Q: The target is the anti-sigma factor antagonist from Micromonosporaceae.

Target sequence: MTLTVSTDRRDGGILYLIVTGEVDLATADVLQQGIAAGLEADDVPGIVVDLTEVTFLDSSGIRVLLKGRRSAEERAKSYLVDAPRGVARRILDLSGVREHLAYQGTEGR

Starting antibody Fv: VH: EVQLLESGGGLVQPGGSLRLSCAASGFTFSDSGMNWVRQAPGKGLEWVSSIYWDSSRIYYADSVKGRFTISRDNSKNTLYLQMNSLRAEDTAVYYCAGRVGLFPSDVWGQGTTVTVSS VL: DIQMTQSPSSLSASVGDRVTITCRSSQRSYAARNWYQQKPGKAPKLLIFVDYLLASGVPSRFRGSGSETDFTLTISGLQPEDSATYYCQQSSGSFSTFGGGTKVEIK

Modelled complex:
């Protein structure tokens, strides 16, 4: 089982984390490290975790995504999990966690 | 009303077989991963097996591997557990359980009792 | 093999008390960490999903938290209806393990 996380910096400095493969107990560490590195990067006001190419996602992956949301909030950076279709969309919808995975981070003073 | 209803429990001798069923209603069964969890008399919970909504992933506890088979028929909204080579330590109430809804929530059946005794 | 130790195995407390139940894993894992309540003769009921998310309909006096290998359930302001056995769980797509349980009795 393999998982890759690649990055693409887009408009407004938002960092896209493009996740490809299977997110399970054996690969959750790769996802967690990718999210942590993205949130730690200088001049990154927020990240998007793009799950479009994810072919499997279990509860260990959900835990990592929720931790990422909390980490983003602690840093006042925006955070979005993008799962527009496929297996990741189905799992996030059915788990009831989708509404806990976003943080706007751009709320000023 | 969201419901799971187990059936097929009973008294069986060691080495025997039983097939448990779990009938689902009130939710879209074909979207939900399902589990069997058992509880021996006076003891805690023990996970037995899991199956994904499309049966693409199936997992077993080490204590039942090779003896138990989980399956599902989404057209009948039914989960199954075929239990072979039963042992006294398999004596328990067997629950089926799944995740349902738009918020963190689960559904459990009432359980069906399996007693393995000579 | 991940082993879990749930403590205490039982406790007796008064209405209004704050009680804490702890599960400790033998090693770090990314598995989801959940809490269940079970009353006599009933099926278990999910209380906490993935460390801290309250399940639907669960009162806010229940709170979950976790660290690397430990995770806890705290009940603040114990009520008579909280008399039950509580189980922790670690789970992923490939396995699940329950703690040994904590029986909570109201004095």
């Amino acid at each position: 089982m393999t998982l890759t996380v690649s990055t693409d910096r887009r408009d407004g400095g938002i960092l896209y984390l493009i996740v490809t493969g299977e997110v399970d107990l054996a690969t959750a560490d790769v996802l967690q490290q990718g999210i942590a590195a993205g949130l730690e990067a200088d001049d990154v006001p927020g990240i998007v975790v793009d799950l479009t190419e994810v072919t499997f996602l279990d509860s260990s992956g959900i835990r990592v995504l929720l931790k990422g949301r909390r980490s983003a909030e602690e840093r006042a950076k925006s955070y979005l999990v993008d799962a527009p279709r496929g297996v990741a969309r189905r799992i996030l919808d059915l788990s009831g966690v989708r509404e806990h995975l976003a943080y706007q981070g751009t709320e000023g003073r | 009303e969201v419901q799971l209803l187990e059936s097929g429990g009973g008294l069986v001798q060691p080495g025997g077989s039983l097939r448990l069923s779990c009938a689902a209603s009130g939710f879209t069964f074909s979207d939900s991963g399902m589990n069997w969890v058992r509880q021996a008399p006076g003891k805690g919970l023990e996970w037995v097996s899991s199956i994904y909504w499309d049966s693409s992933r199936i997992y077993y506890a080490d204590s039942v591997k090779g003896r138990f088979t989980i399956s599902r028929d989404n057209s009948k909204n039914t989960l199954y557990l075929q239990m072979n080579s039963l042992r006294a330590e398999d004596t328990a109430v067997y629950y089926c359980a799944g995740r349902v809804g738009l918020f963190p929530s689960d559904v459990w059946g009432q359980g069906t009792t399996v007693t393995v005794s000579s | 093999d991940i082993q879990m130790t749930q403590s205490p195995s039982s406790l007796s407390a008064s209405v209004g008390d704050r009680v804490t139940i702890t599960c400790r894993s033998s090693q770090r894992s990314y598995a989801a960490r959940n809490w269940y309540q079970q009353k006599p003769g009933k099926a278990p009921k999910l209380l906490i999903f993935v460390d801290y998310l309250l399940a639907s309909g669960v009162p806010s006096r229940f709170r979950g938290s976790g660290s690397e290998t430990d995770f806890t359930l705290t009940i603040s302001g114990l009520q008579p209806e909280d008399s039950a056995t509580y189980y922790c769980q670690q789970s992923s797509g490939s396995f699940s393990t329950f703690g040994g349980g904590t029986k909570v009795e109201i004095k």

All structures and binding outcomes here are computed by a model, and none is measured in an assay.

Numbering each chain sequentially, what does VL Ser29→Asn/Tyr52→Asp do?

A: The variant ranks higher and becomes the parent sequence. VL Asn29 keeps the backbone hydrogen bond to target Arg63. In CDR-L2, Tyr52 lies against target Arg70, whereas Asp52 forms a salt bridge with it. That charge pairing plausibly outweighs two losses, VL Tyr30's hydrogen bond to target Gln32 and VL Leu53's contact with target Leu66, though neither swap is tested alone.

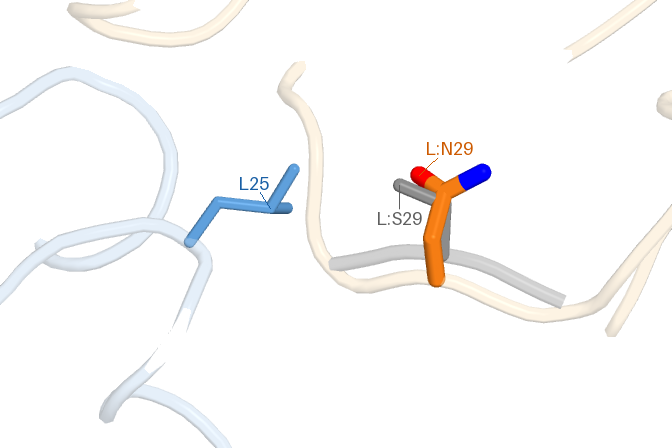
VL Ser29→Asn near target Leu25, with the old side chain gray, the new one orange and target residues blue. In every panel, a dashed line is a polar contact in that particular model; only those that persist from model to model count as bonds in the text.

Q: What about VH Asp31→Gln/Arg57→Val?

A: Computed binding goes down sharply, and the model cannot place the antibody reliably. In the parent, Asp31 pairs with target Arg90 and touches Leu94, while Arg57 pairs with target Glu22 and rests on Phe56. Neutral replacements cannot form either salt bridge, a likely reason for the drop.

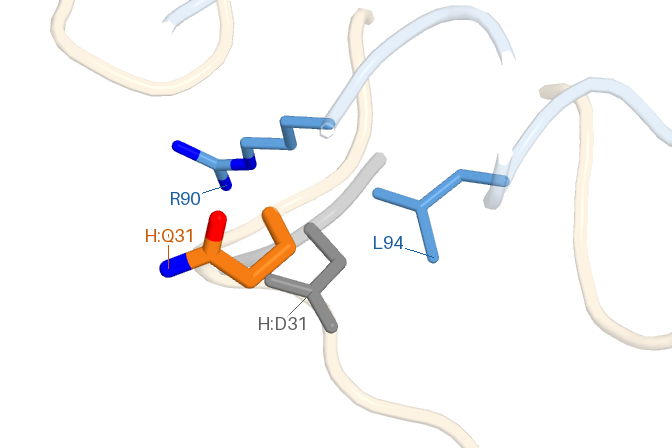
VH Asp31→Gln, overlaid on the parent pose, with target Arg90 and Leu94.

Q: And VH Tyr52→Glu with VL Tyr30→Phe/Ser92→Gly?

A: This ranks far lower, with no dependable binding geometry. VH Tyr52 normally packs against target Phe56, a poor partner for a carboxylate. VL Tyr30 covers target Ala28, Asp29, Gln32 and Val64 and hydrogen-bonds to Asp29, but phenylalanine has no hydroxyl to offer. VL Ser92 makes only light contact. Any of the swaps could contribute.

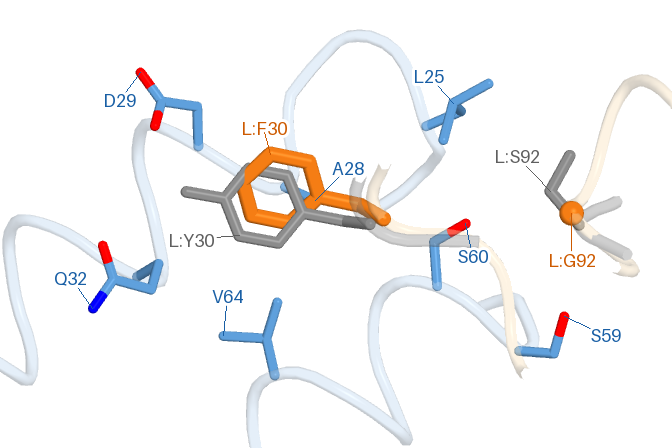
VL Tyr30→Phe/Ser92→Gly on the parent pose, near target Leu25, Asp29 and Ser59.

Q: How does VH Val100→Gly fare alone?

A: It outperforms the parent in silico and is carried forward. Both residues only graze target Leu94. VL Asp51 gains packing against target Arg63, while backbone hydrogen bonds from VL Ala31 and Gly93 disappear. These contacts do not clearly explain the gain, though glycine may let CDR-H3 settle more easily.

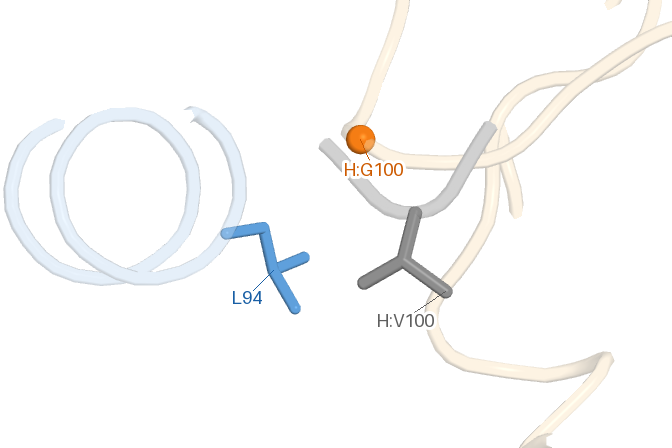
VH Val100→Gly beside target Leu94.

Q: What comes of VH Trp53→Lys with VL Arg33→Leu/Gly93→Ser?

A: The combination is predicted to strengthen binding and becomes the parent sequence. VL Arg33 sits against target Arg63, positive beside positive, and Leu33 removes that pairing without making a steady contact. In CDR-L3, Ser93 packs on target Phe56 and Asp58 and hydrogen-bonds to Asp58 through both backbone and side chain, where glycine hardly reached the target. VH Arg57 also gains a salt bridge to target Asp24, and VH Phe103 now meets target Leu94.

VH Lys53 looks less favorable: it gives up tryptophan's packing on target Arg90 and Ile91 and brings a like charge near Arg90. VH Ser30's backbone hydrogen bond to that arginine goes too. The VL swaps may be offsetting a cost, but their effects are not separated.

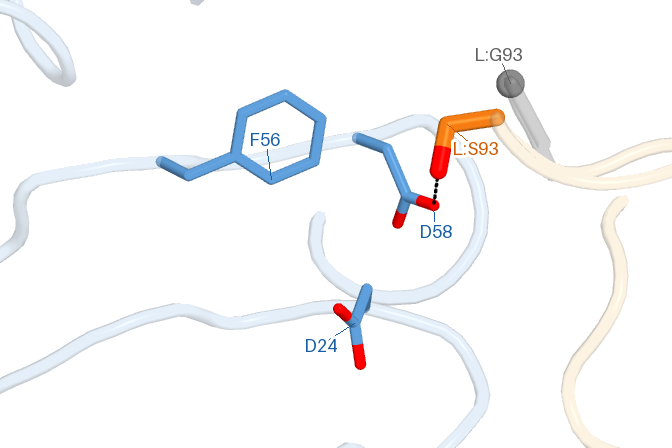
VL Gly93→Ser with target Asp24, Phe56 and Asp58.

Q: What happens with VH Phe103→Ile/Pro104→Glu and VL Ala31→Leu?

A: The variant underperforms badly in silico, and its pose is uncertain. The swaps remove the ring that meets target Leu94, replace a rigid CDR-H3 proline near target Ser95 with an acid, and add bulk near target Ser60 and Arg63. Altered loop shape or crowding could be responsible.

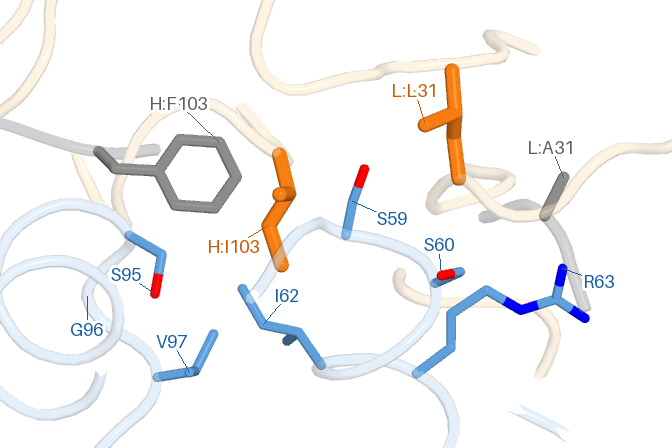
VL Ala31→Leu and VH Phe103→Ile near target Ser60, Arg63 and Ser95.

Q: How about VH Lys53→Gln/Arg57→Leu with VL Ala31→His?

A: It ranks much lower, and no trustworthy complex emerges. Gln53 would relieve the like charge near target Arg90, but Leu57 cannot keep arginine's bridges to target Glu22 and Asp24. Their loss is a plausible cause, as is histidine's bulk at VL position 31.

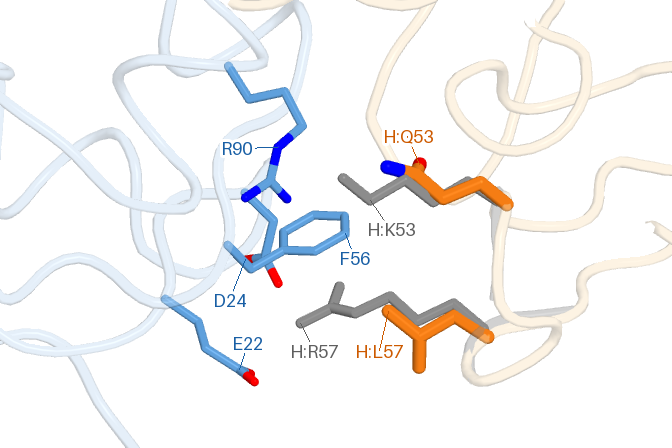
VH Arg57→Leu/Lys53→Gln on the parent pose, with target Glu22, Asp24, Phe56 and Arg90.

Q: And VH Tyr52→Phe/Phe103→Met with VL Tyr30→Arg?

A: Computed binding falls steeply. VH Phe52 still packs on target Phe56, while Met103 leaves target Leu94 for Ser59, Ile62 and Ser95. VL Arg30 forms a salt bridge with target Asp29 and a hydrogen bond to the Leu25 backbone, but loses tyrosine's broad packing. The new contacts apparently cannot replace those of VL Tyr30 and VH Phe103.

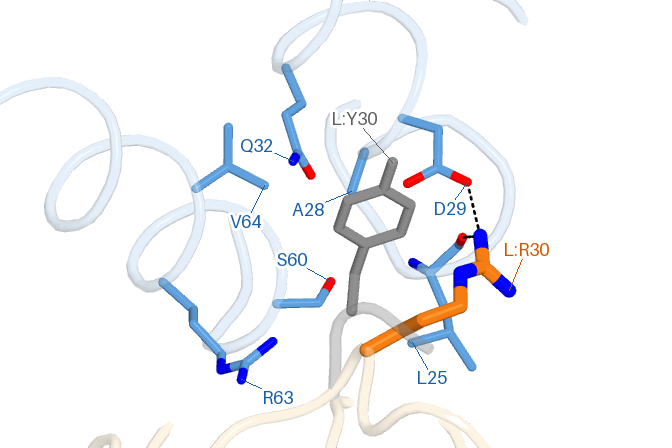
VL Tyr30→Arg among target Leu25, Ala28, Asp29, Gln32 and Val64.

Q: What does VH Tyr52→Asn/Arg57→Trp with VL Ser92→Lys give?

A: A large predicted weakening of binding, without a settled pose. Both CDR-H2 residues that rest on target Phe56 change, and tryptophan offers no charge to target Glu22 or Asp24. Lysine also puts a long side chain where serine just brushes target Leu25 and Asp58 to Ser60. The individual costs are unknown.

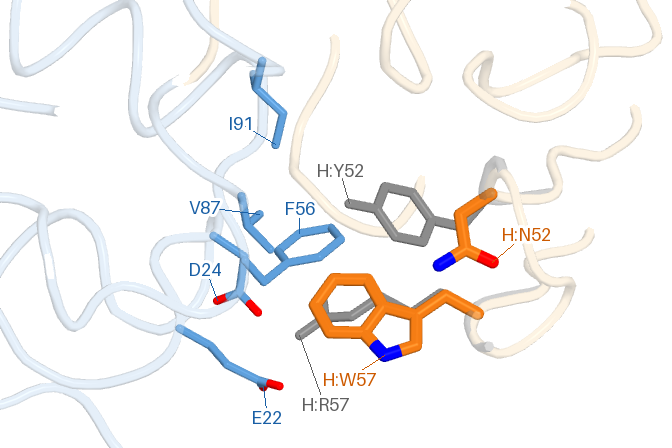
VH Arg57→Trp/Tyr52→Asn overlaid on the parent pose, near target Glu22, Asp24 and Phe56.

Q: Where does VL Ala31→Asn/Leu53→Ile land?

A: Far lower in the ranking. Asn31 gains packing on target Leu25 and a backbone hydrogen bond to Arg63. Ile53 keeps target His100 and adds Leu66 and Val97. However, VH Phe103 loses target Leu94 and VL Phe95 loses target Leu25, so the local gains may come at the expense of the overall fit.

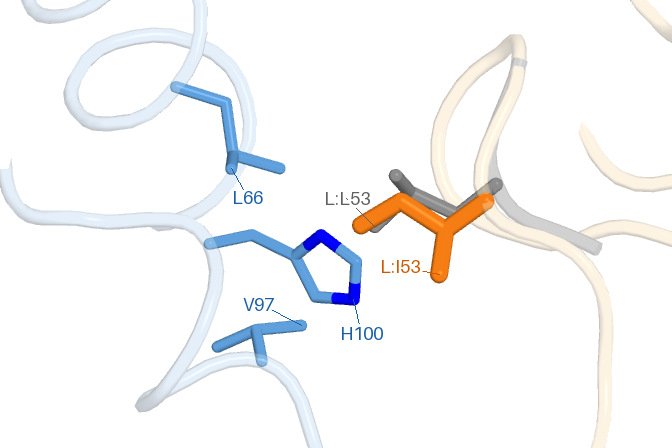
VL Leu53→Ile with target Leu66, Val97 and His100.

Q: What about VH Ser105→Ala with VL Ser92→Ala?

A: The pair underperforms in silico. VL Ala92 packs on target Leu25, which serine only skims, and neither residue at VH position 105 holds a target contact. VH Phe103 loses target Leu94, which suggests an indirect effect on CDR-H3.

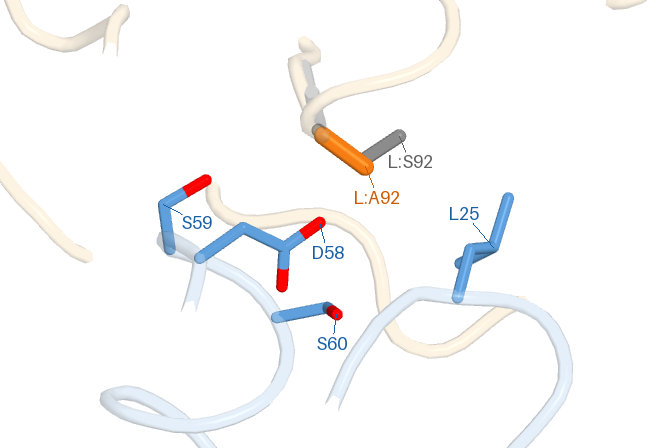
VL Ser92→Ala with target Leu25, Asp58, Ser59 and Ser60.

Q: And VL Ala31→Leu/Asp51→Ala?

A: Computed binding drops a long way, and the antibody's placement is unreliable. Asp51 packs against target Arg63 and forms a salt bridge that alanine cannot make. Leu31 may also crowd that area. Each larger residue tried at position 31 accompanies a steep drop, though always alongside other swaps.

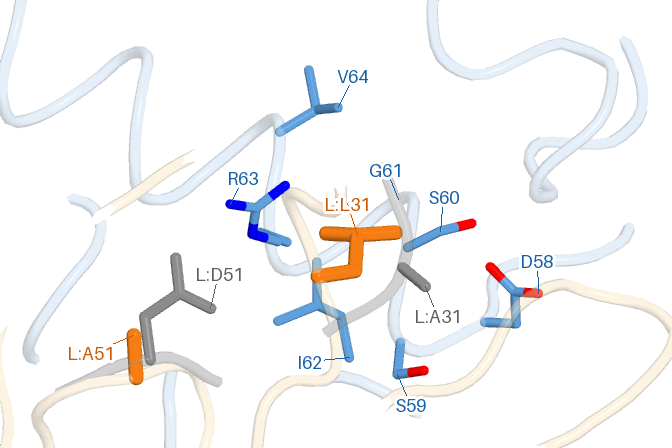
VL Ala31→Leu/Asp51→Ala on the parent pose, beside target Asp58 through Val64.

Q: How does VL Asp52→Asn/Ser91→Arg compare?

A: It ranks lower. Arg91 preserves the backbone hydrogen bond to target Ser59. Asn52 resembles aspartate in shape but is neutral, and the salt bridge to target Arg70 fades to a faint contact. The missing charge is the likelier explanation.

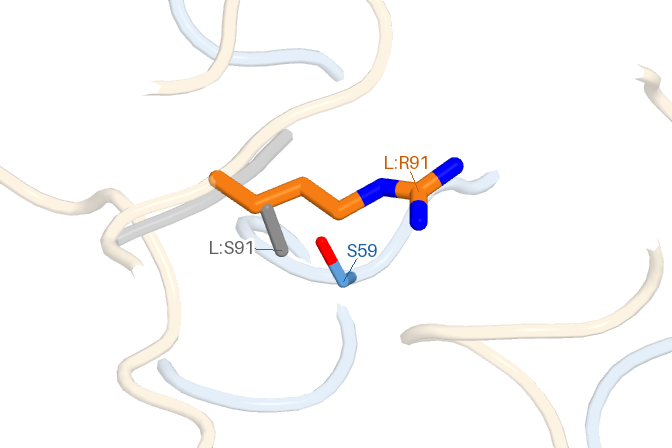
VL Ser91→Arg beside target Ser59.

Q: What follows from VH Leu102→Ile with VL Tyr30→Ser?

A: These swaps are predicted to weaken binding. VH Ile102 packs on target Asp58 and Ile91, where leucine only grazed Leu94, and VH Phe103 shifts from target Leu94 to Ile62. VL Ser30 hydrogen-bonds to target Asp29 and, through its backbone, Arg63, but seems too small to replace tyrosine's packing.

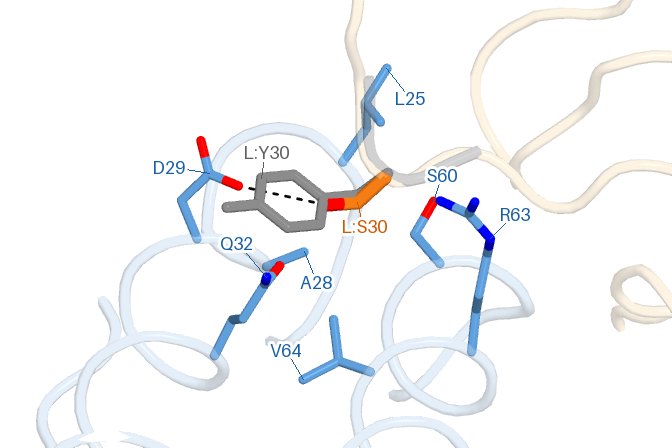
VL Tyr30→Ser near target Ala28, Asp29, Gln32, Arg63 and Val64.

Q: And VH Phe103→His with VL Asn29→Ile/Ser92→Tyr?

A: The variant ranks far lower, with its pose in doubt. Histidine is a more polar partner for target Leu94, and Tyr92 adds a large ring near target Asp58 to Ser60. Asn29 binds target Arg63 through its backbone, which isoleucine could in principle also do. No single cause can be assigned.

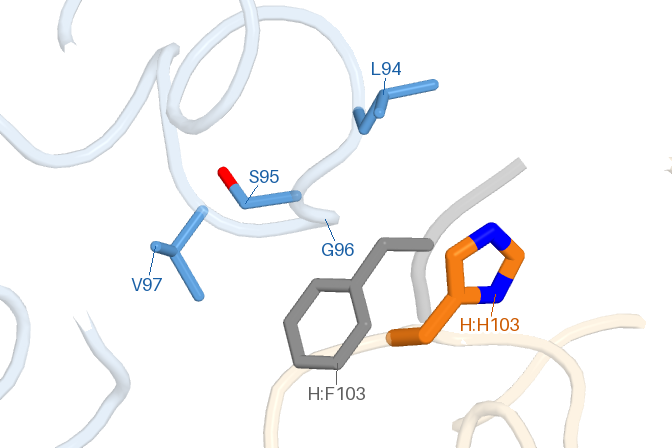
VH Phe103→His near target Leu94, Ser95, Gly96 and Val97.

Q: What does VH Ser105→Ala do by itself?

A: Computed binding goes down. The position still has no steady target contact, yet VH Phe103 again loses target Leu94, this time without any VL swap. Ser105 may help hold CDR-H3 in shape.

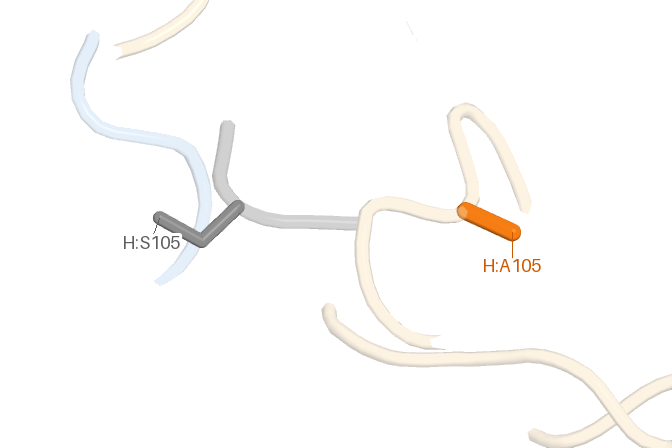
VH Ser105→Ala, with the old binder overlaid on the new pose and no target residue close enough to draw.

Q: And VL Tyr30→Asp alone?

A: It underperforms the parent in silico. Aspartate keeps only target Ala28 from tyrosine's patch and brings an acid near target Asp29. VL Arg28 ends up near the like-charged target Lys67, and VH Phe103 loses target Leu94, although VL Val50 gains target Ile62. This isolated swap supports a large, uncharged residue at position 30.

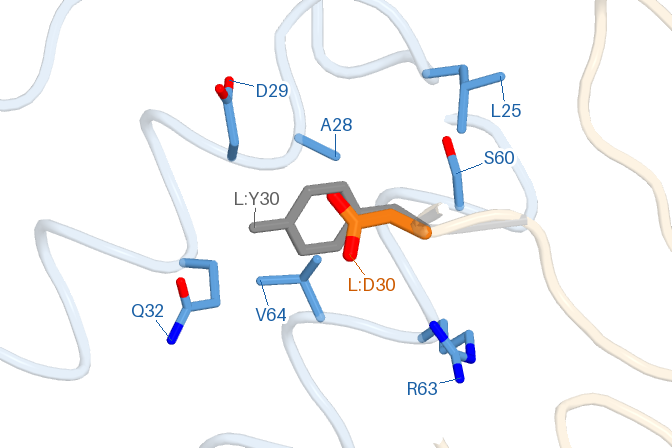
VL Tyr30→Asp near target Ala28, Asp29, Gln32 and Val64.

Q: How about VL Asp52→Thr/Phe95→Tyr?

A: It is predicted to weaken binding greatly. Thr52 has only a hydrogen bond to target Arg70 in place of the salt bridge. Tyr95 loses phenylalanine's contact with target Leu25, perhaps because the hydroxyl fits poorly there. VL Val50 again gains target Ile62 while VH Phe103 loses target Leu94.

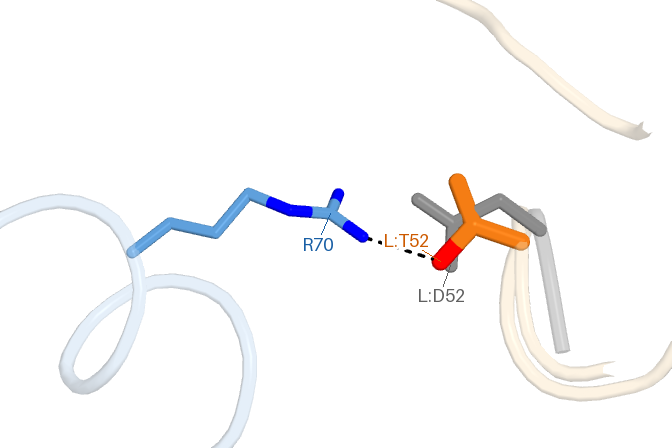
VL Asp52→Thr beside target Arg70.

Q: Which design is best overall?

A: The one carrying VH Trp53→Lys/Val100→Gly and VL Ser29→Asn/Arg33→Leu/Tyr52→Asp/Gly93→Ser. It ranks far higher than the start, and its interface is confidently predicted.

Its sequence is: VH: EVQLLESGGGLVQPGGSLRLSCAASGFTFSDSGMNWVRQAPGKGLEWVSSIYKDSSRIYYADSVKGRFTISRDNSKNTLYLQMNSLRAEDTAVYYCAGRGGLFPSDVWGQGTTVTVSS VL: DIQMTQSPSSLSASVGDRVTITCRSSQRNYAALNWYQQKPGKAPKLLIFVDDLLASGVPSRFRGSGSETDFTLTISGLQPEDSATYYCQQSSSSFSTFGGGTKVEIK

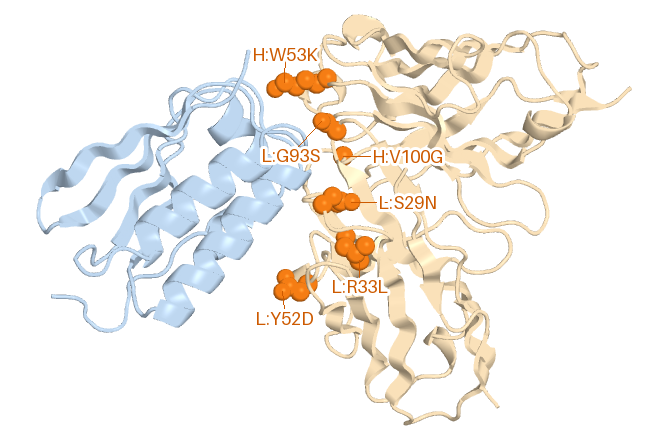
The final complex, with the target pale blue, the binder pale orange and side chains that differ from the start as orange spheres.

Q: What does this target want from a binder?

A: The predictions favor complementary charges: aspartates at VL positions 51 and 52 for target Arg63 and Arg70, and VH Arg57 for target Glu22 and Asp24. They also favor aromatic packing, with VL Tyr30 across target Ala28, Asp29, Gln32 and Val64, VL Phe95 on Leu25, VH Tyr52 on Phe56 and VH Phe103 on Leu94. A small hydrogen-bonding residue at VL position 93 appears to suit target Asp58.

Single swaps support Gly100 and Ser105 in VH and Tyr30 in VL, while the other preferences are inferred from combinations. The predictions argue against neutralizing the salt bridges, enlarging VL Ala31 or Ser92, or trading aromatic packing for polar contacts. A local gain is also worth treating cautiously when it comes with VH Phe103 slipping off target Leu94.